The site on this bacterial acyl-CoA thioesterase poses a mixed chemical problem. It offers the backbone of a strand, nonpolar patches on neighboring helices and a scattering of positive charges, so a binder must satisfy hydrogen bonds and cover greasy surface without crowding the charged groups. All structures and outcomes described here come from computation, and none from experiment.

Target sequence: MLKHVSKVRVRYADTDQMKVVYHGRYFEYFEQARGDMLRGLGLPYAEIERQGVLIVVIEAFAKYKKSLTYDDLLEIETTVREAPVAKIRIEYRVFREGDPDPFVEGYTVHSFLNAATGRPTRAPAQLIQLIEEALNVPGQRRA

Starting nanobody, numbered sequentially along the chain: QVQLQESGGGLVQPGGSLRLSCAASGTGGLGDTMGWYRQAPGKERELVASITRALILIYAESVEGRFTISRDNVKNTLYLQMNSLKPEDTAMYYCRDDDRESWGQGTQVTVSS

The predicted pose of the binder on its target:
């Protein structure tokens, strides 16, 4: 599978009255992490949008296992298991640096829209190719 | 040119852990895409994990959740943290710089009771 790890320092503004990260903030962390993954693949959000495709969240899920707080250093792992066709599913695990157990787990599902028409379209061919190439690296290598 | 030197292999019981290191020396340090490969006796060399400078990670399904690849671009060292080791993880482990197509000499990992 394809993974990426983003690092995020929890800011004071990310916390709520209970002095922990507000539960809705994790979807912003997910957005940052998938944006970083796309940038790491060489196809950032801005370039996909310049090519006339919008990526829209159609499902979002988070399971909150343990709380995080101000000044924690987060490691946000994204996982893609298969190349997209009409939708892409991205899984997330949020860790505190140095702790092997995830604090939050979740996923998002995205569809692709033609920016000019607003109608559903397939994932950009370049995105499909980049993910397929990454997923197909395992196996034999010729010397 | 780059020279790759693996270390950290050894004999460990099932369920144990090892941390492999691969030090890169020579011009340029670690390449953009670095990987760990393994070869068991009588089998072909297979990718275990790879990492890019942009922190794109690929794991073989057999090691997902148990192994963690990382890189230190200051020390020019590639790491593989191997947890929950199984007898089927027994192999010679090789560091590879994919961009330069360079291999280390390997370090043996043996998992047996």
């Amino acid at each position: 599978m394809l993974k990426h790890v983003s690092k995020v320092r929890v800011r004071y503004a990310d916390t709520d009255q209970m002095k922990v990260v507000y539960h809705g903030r994790y979807f912003e962390y997910f957005e940052q992490a998938r944006g970083d993954m796309l940038r790491g693949l060489g196809l950032p959000y801005a370039e996909i949008e310049r090519q006339g495709v919008l990526i829209v969240v159609i499902e979002a899920f988070a399971k909150y296992k343990k709380s995080l707080t101000y000044d924690d250093l987060l490691e946000i792992e994204t996982t893609v298991r298969e190349a997209p066709v009409a939708k892409i599913r991205i899984e997330y695990r949020v860790f505190r640096e140095g702790d092997p157990d995830p604090f939050v787990e979740g996923y998002t599902v995205h569809s692709f829209l033609n920016a000019a028409t607003g109608r559903p379209t397939r994932a950009p061919a370049q995105l499909i190719q980049l993910i397929e190439e990454a997923l197909n690296v395992p196996g034999q290598r010729r010397a | 040119q780059v020279q790759l030197q693996e270390s950290g292999g050894g004999l460990v019981q099932p369920g144990g852990s090892l941390r492999l290191s691969c030090a890169a020396s020579g011009t340029g340090g670690l390449g953009d895409t670095m990987g760990w490969y393994r070869q068991a006796p009588g089998k072909e060399r297979e990718l275990v994990a790879s990492i890019t400078r942009a922190l794109i990670l690929i794991y073989a399904e057999s090691v997902e959740g148990r192994f963690t690849i990382s890189r230190d671009n200051v020390k020019n060292t590639l790491y593989l943290q191997m947890n929950s080791l199984k007898p089927e993880d027994t192999a010679m482990y090789y560091c590879r710089d994919d961009d330069r197509e360079s291999w280390g000499q390997g370090t043996q990992v043996t998992v047996s009771s």

In the starting model, the binder's CDR2 lies along the target's first strand, with Leu57 and Tyr59 making backbone hydrogen bonds to target Lys3 and Met1. Binder Ile56 and Ile58 rest against that strand and the helices. Two salt bridges join framework Glu64 to target Lys3 and CDR3 Asp98 to target Arg141. Every edit is to the binder, and the starting design is the first running best.

## Variant 1: L57W/R96S

In simulations of the complex, the L57W/R96S variant is predicted to bind less favorably than the running best. Leu57 lies against target Lys3, while Arg96 in CDR3 sits near the like-charged target Arg141. The variant cannot be placed with confidence. Tryptophan may be too bulky beside the strand, but the two edits cannot be judged separately.

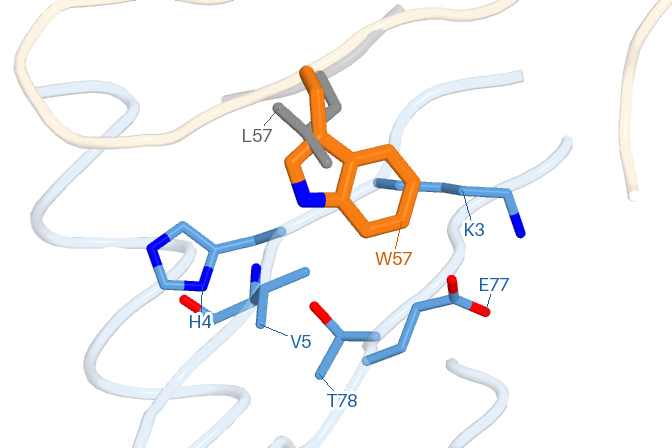
L57W, overlaid on the earlier design's pose near target Lys3, His4 and Val5, with the old side chain gray, the new one orange and target residues blue. Dashes in these pictures mark polar contacts in a single prediction; the text follows the consensus of the predictions, so the two can differ.

## Variant 2: Y59H

When Y59H is modeled, the complex is destabilized, and no reliable pose emerges. Tyr59 bonds to the backbone of target Met1 and lays its ring against Lys3. Histidine's smaller, more polar ring is probably a poorer cover for the hydrocarbon stem of that lysine.

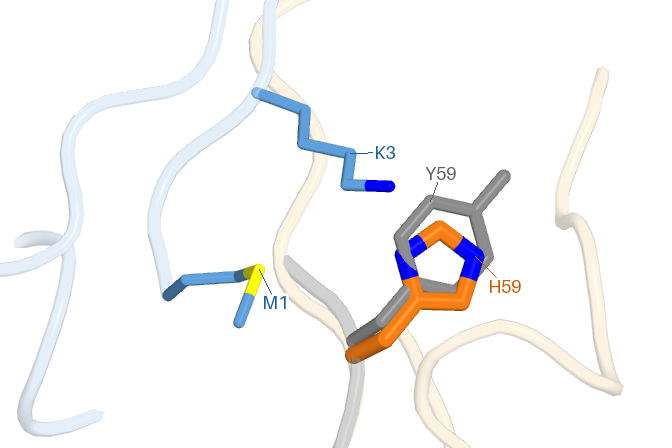
Y59H beside target Met1 and Lys3.

## Variant 3: R96Q

The binder is changed by R96Q, with no net effect on predicted binding. Glutamine removes a positive charge near target Arg141 but makes no lasting contact of its own. The repulsion evidently costs little, perhaps because water screens it. The edit is not kept.

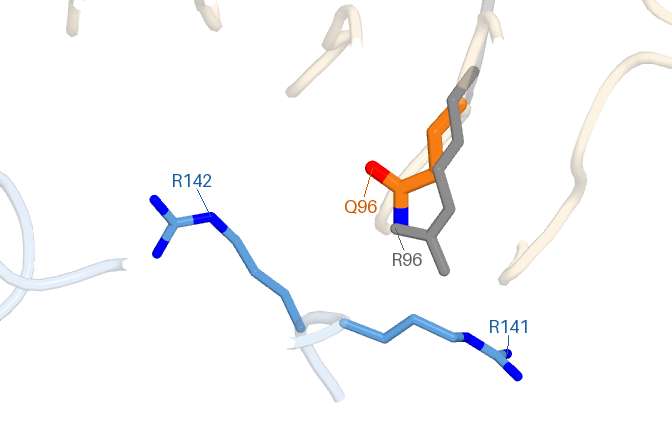
R96Q near target Arg141 and Arg142.

## Variant 4: L57M

Introduced into the running best, L57M produces a predicted gain in binding. Met57 keeps the backbone bond and packing with target Lys3 and also reaches His4 and Val5, while binder Ile56 picks up target Leu2. An unbranched, flexible side chain seems to follow the strand better than leucine does. L57M is carried forward.

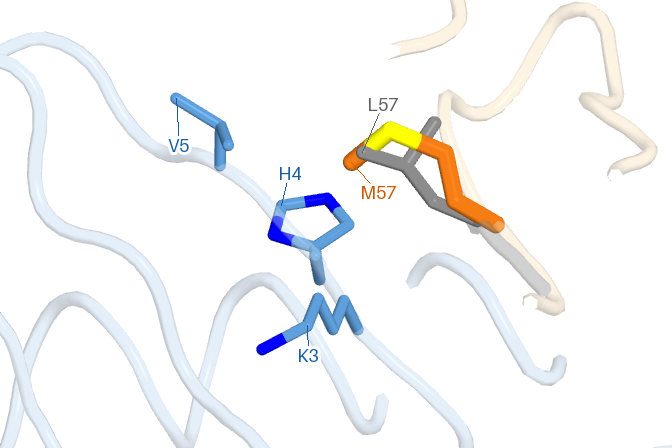
L57M along target Lys3, His4 and Val5.

## Variant 5: M57Q/R96D/D98W

Assuming the binder acquires M57Q/R96D/D98W, the complex is expected to be far less stable. The model finds no convincing pose. In the running best, neither Arg96 nor Asp98 holds a steady contact any longer, so suspicion falls on the polar amide replacing Met57 against the strand. The CDR3 edits could still contribute.

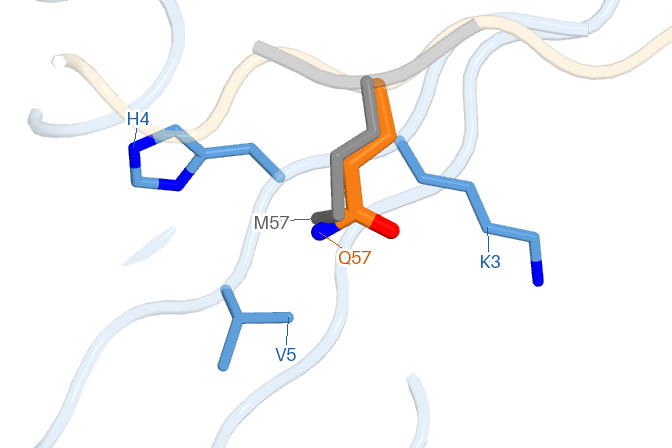
M57Q beside target Lys3, His4 and Val5.

## Variant 6: I56Q/I58K/D98Q

The I56Q/I58K/D98Q variant loses much of its predicted affinity, and its position on the target becomes uncertain. Ile56 nestles among target Leu2, His4, Gly40 and Leu41, and Ile58 touches Leu2 and Ala134; Asp98 has no steady partner. Putting an amide and a charge on this largely nonpolar patch probably means shedding water without compensation, although no single edit is isolated.

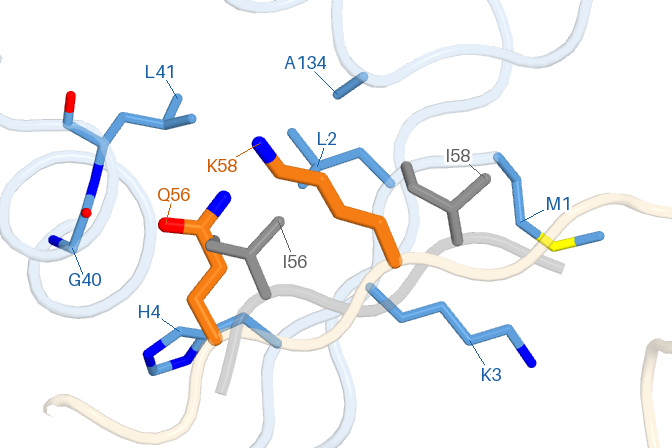
I56Q and I58K among target Leu2, His4, Gly40, Leu41 and Ala134.

## Variant 7: Y59F

In simulations, the Y59F variant is predicted to bind about as favorably as the running best. Phe59 retains both the backbone bond to target Met1 and the packing on Lys3, suggesting that the ring matters and the hydroxyl is dispensable. Tyrosine stays.

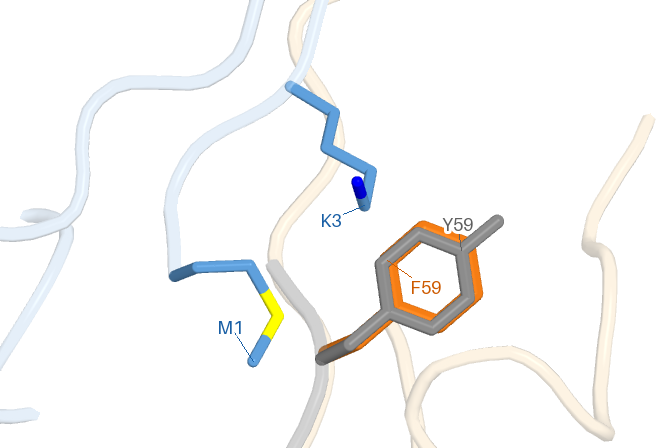
Y59F beside target Met1 and Lys3.

## Variant 8: Y59W

When Y59W is modeled, the complex is strongly destabilized, leaving no trustworthy pose. The larger indole may not fit against target Lys3 while the backbone stays bonded to Met1. Taken with histidine and phenylalanine, this points to a preference for a single six-membered ring.

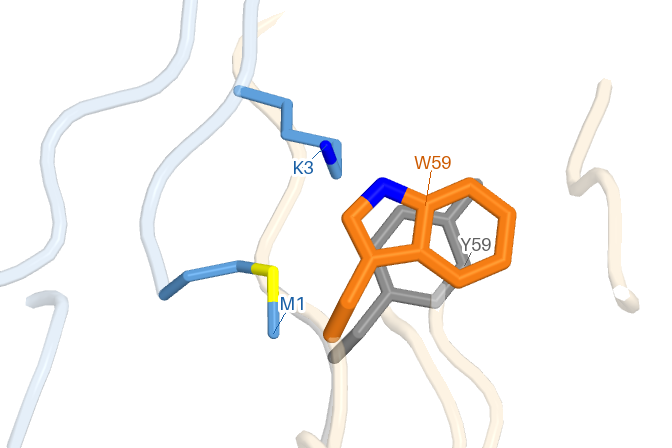
Y59W beside target Met1 and Lys3.

## Variant 9: A54R/D99N

The binder is changed by A54R/D99N, and predicted binding is enhanced. In CDR2, Arg54 still rests on target Gly40 but lacks the backbone hydrogen bond that Ala54 makes to His4. Position 99 in CDR3 has no steady contact before or after. The contacts do not explain the gain, and both edits are carried forward.

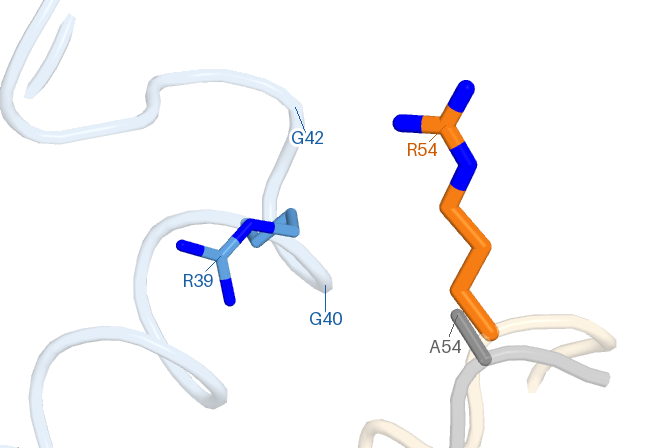
A54R near target Arg39, Gly40 and Gly42.

## Variant 10: I58V

Introduced into the running best, I58V produces a gain in computed binding. Valine, one carbon smaller, keeps the contact with target Ala134 and gives up Leu2. A smaller branched residue may let the paired strands settle more comfortably, though the contacts alone do not show this. I58V is kept.

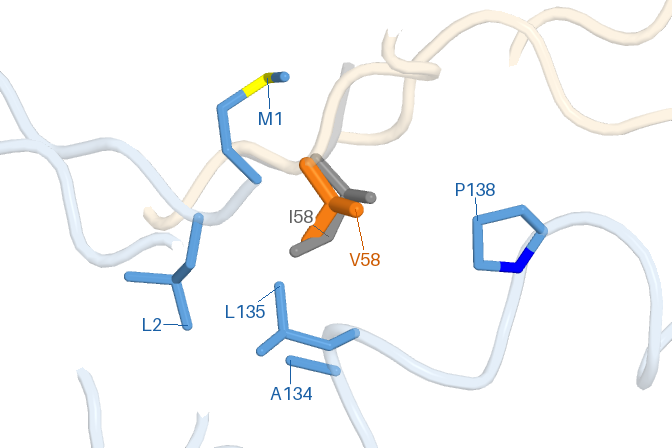
I58V near target Leu2, Ala134 and Pro138.

## Variant 11: D98Q

If the binder acquires D98Q, the complex is predicted to be about as stable as before. Asp98 has no steady partner, and Gln98 only grazes target Val137 and Pro138. The acid appears unnecessary at this stage, but the edit is not adopted.

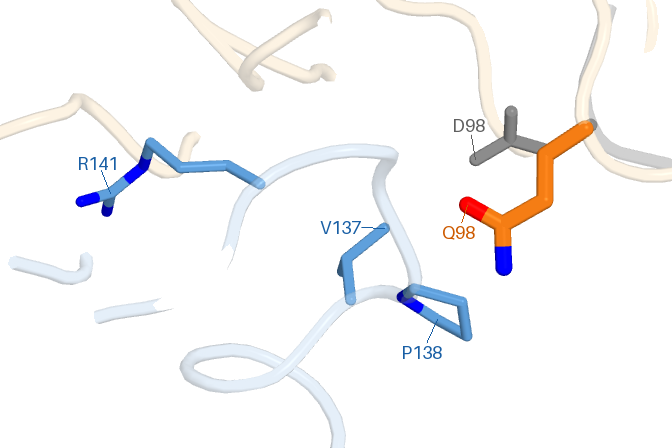
D98Q near target Val137, Pro138 and Arg141.

## Variant 12: G28S/M57L/V58I

The G28S/M57L/V58I variant suffers a large loss of predicted affinity. Position 28 in CDR1 makes no steady contact either way. Leu57 loses target His4 and Val5, and binder Glu61 leaves target Met1. Ile58 regains target Leu2 and binder Arg54 bonds to His4, so added contacts are no guarantee of improvement. Undoing two favorable edits is the likeliest cause.

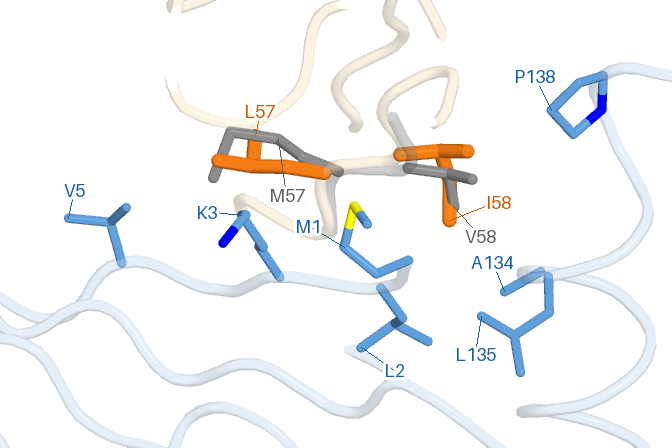
M57L and V58I near target Leu2, Lys3, Val5 and Ala134.

## Variant 13: R53N/L55G/D98Q

In simulations, the R53N/L55G/D98Q variant is predicted to bind more favorably than the running best. Position 53 in CDR2 has no steady contact, Gly55 skims target Lys3 and His4 as Leu55 does, and Gln98 brushes Val137. Binder Met57 even loses target Val5, so contacts give no clear explanation. D98Q is neutral alone, which hints at the CDR2 edits: glycine may ease the turn, or removing Arg53 may suit a positively charged site. All three edits are kept.

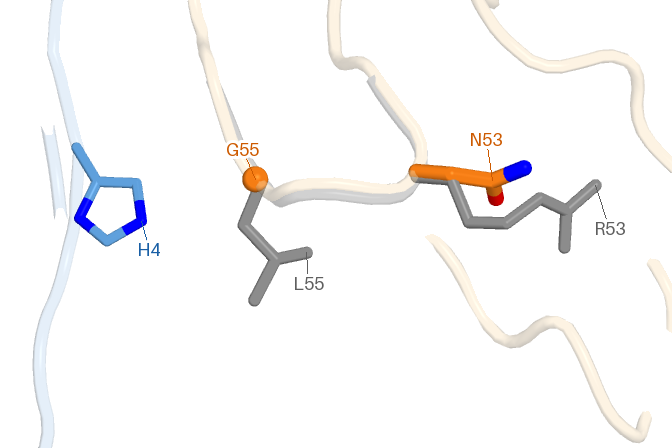
R53N and L55G near target His4.

## Variant 14: R54Y/M57D

When R54Y/M57D is modeled, the complex is greatly destabilized and cannot be confidently positioned. Tyrosine replaces the arginine on target Gly40, and aspartate replaces the methionine on Lys3 and His4. An acid near lysine looks attractive, but this short, charged group probably cannot reproduce methionine's packing. Tyr54 may share the blame.

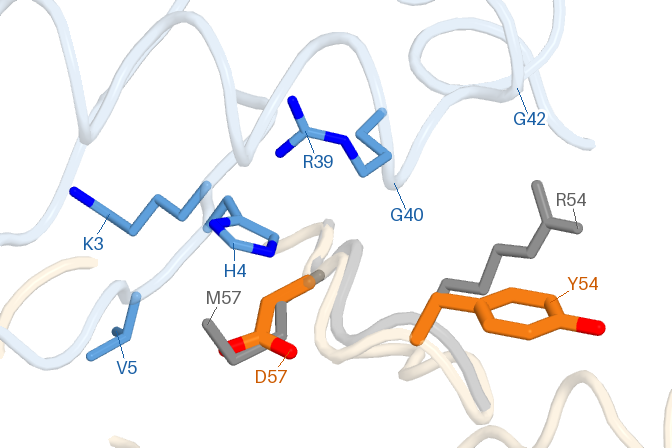
R54Y and M57D, overlaid on the earlier design's pose near target Lys3, His4, Val5 and Gly40.

## Variant 15: R54A/M57L

The binder is changed by R54A/M57L, and predicted binding is impaired. Ala54 still touches target Gly40, and Leu57 keeps its hold on Lys3 but loses His4. This agrees with the earlier preference for methionine, though the share due to Arg54 remains unknown.

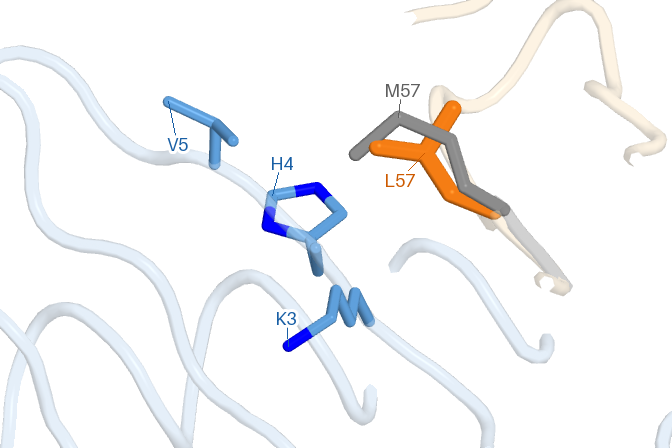
M57L along target Lys3, His4 and Val5.

## What this target wants

The best design overall is variant 13, carrying R53N/A54R/L55G/L57M/I58V/D98Q/D99N, and it is predicted to bind far better than the start.

Final sequence: QVQLQESGGGLVQPGGSLRLSCAASGTGGLGDTMGWYRQAPGKERELVASITNRGIMVYAESVEGRFTISRDNVKNTLYLQMNSLKPEDTAMYYCRDQNRESWGQGTQVTVSS

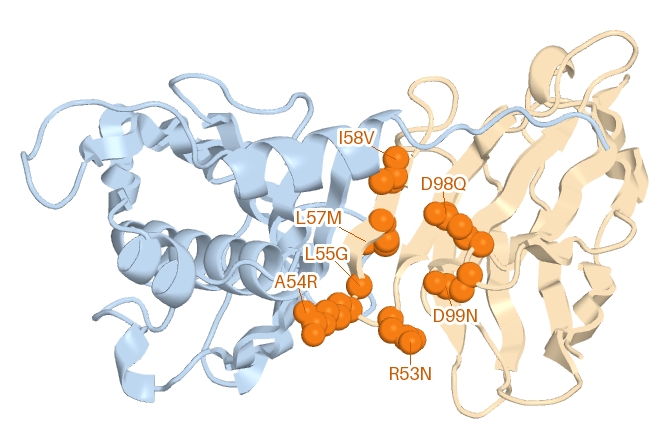
The final complex, with the target pale blue, the binder pale orange and side chains that differ from the start shown as orange spheres.

The predictions favor an interface carried by CDR2, with binder positions 57 and 59 bonded backbone to backbone with target Lys3 and Met1. They favor flexible, nonpolar methionine at 57, tyrosine or phenylalanine at 59, and small, branched valine at 58 against target Ala134. Binder Ile56 covers the patch around target Leu2 and Leu41, and is probably best left hydrophobic.

Around this core, binder Arg54 rests on target Gly40, framework Tyr37 touches target Gly139, and framework Glu64 forms salt bridges with target Lys3 and Arg81, though none is tested alone. The individual CDR3 edits matter little. The predictions argue against histidine or tryptophan at 59 and, less firmly because those edits come in combinations, against tryptophan at 57 and polar or charged side chains at 56 through 58.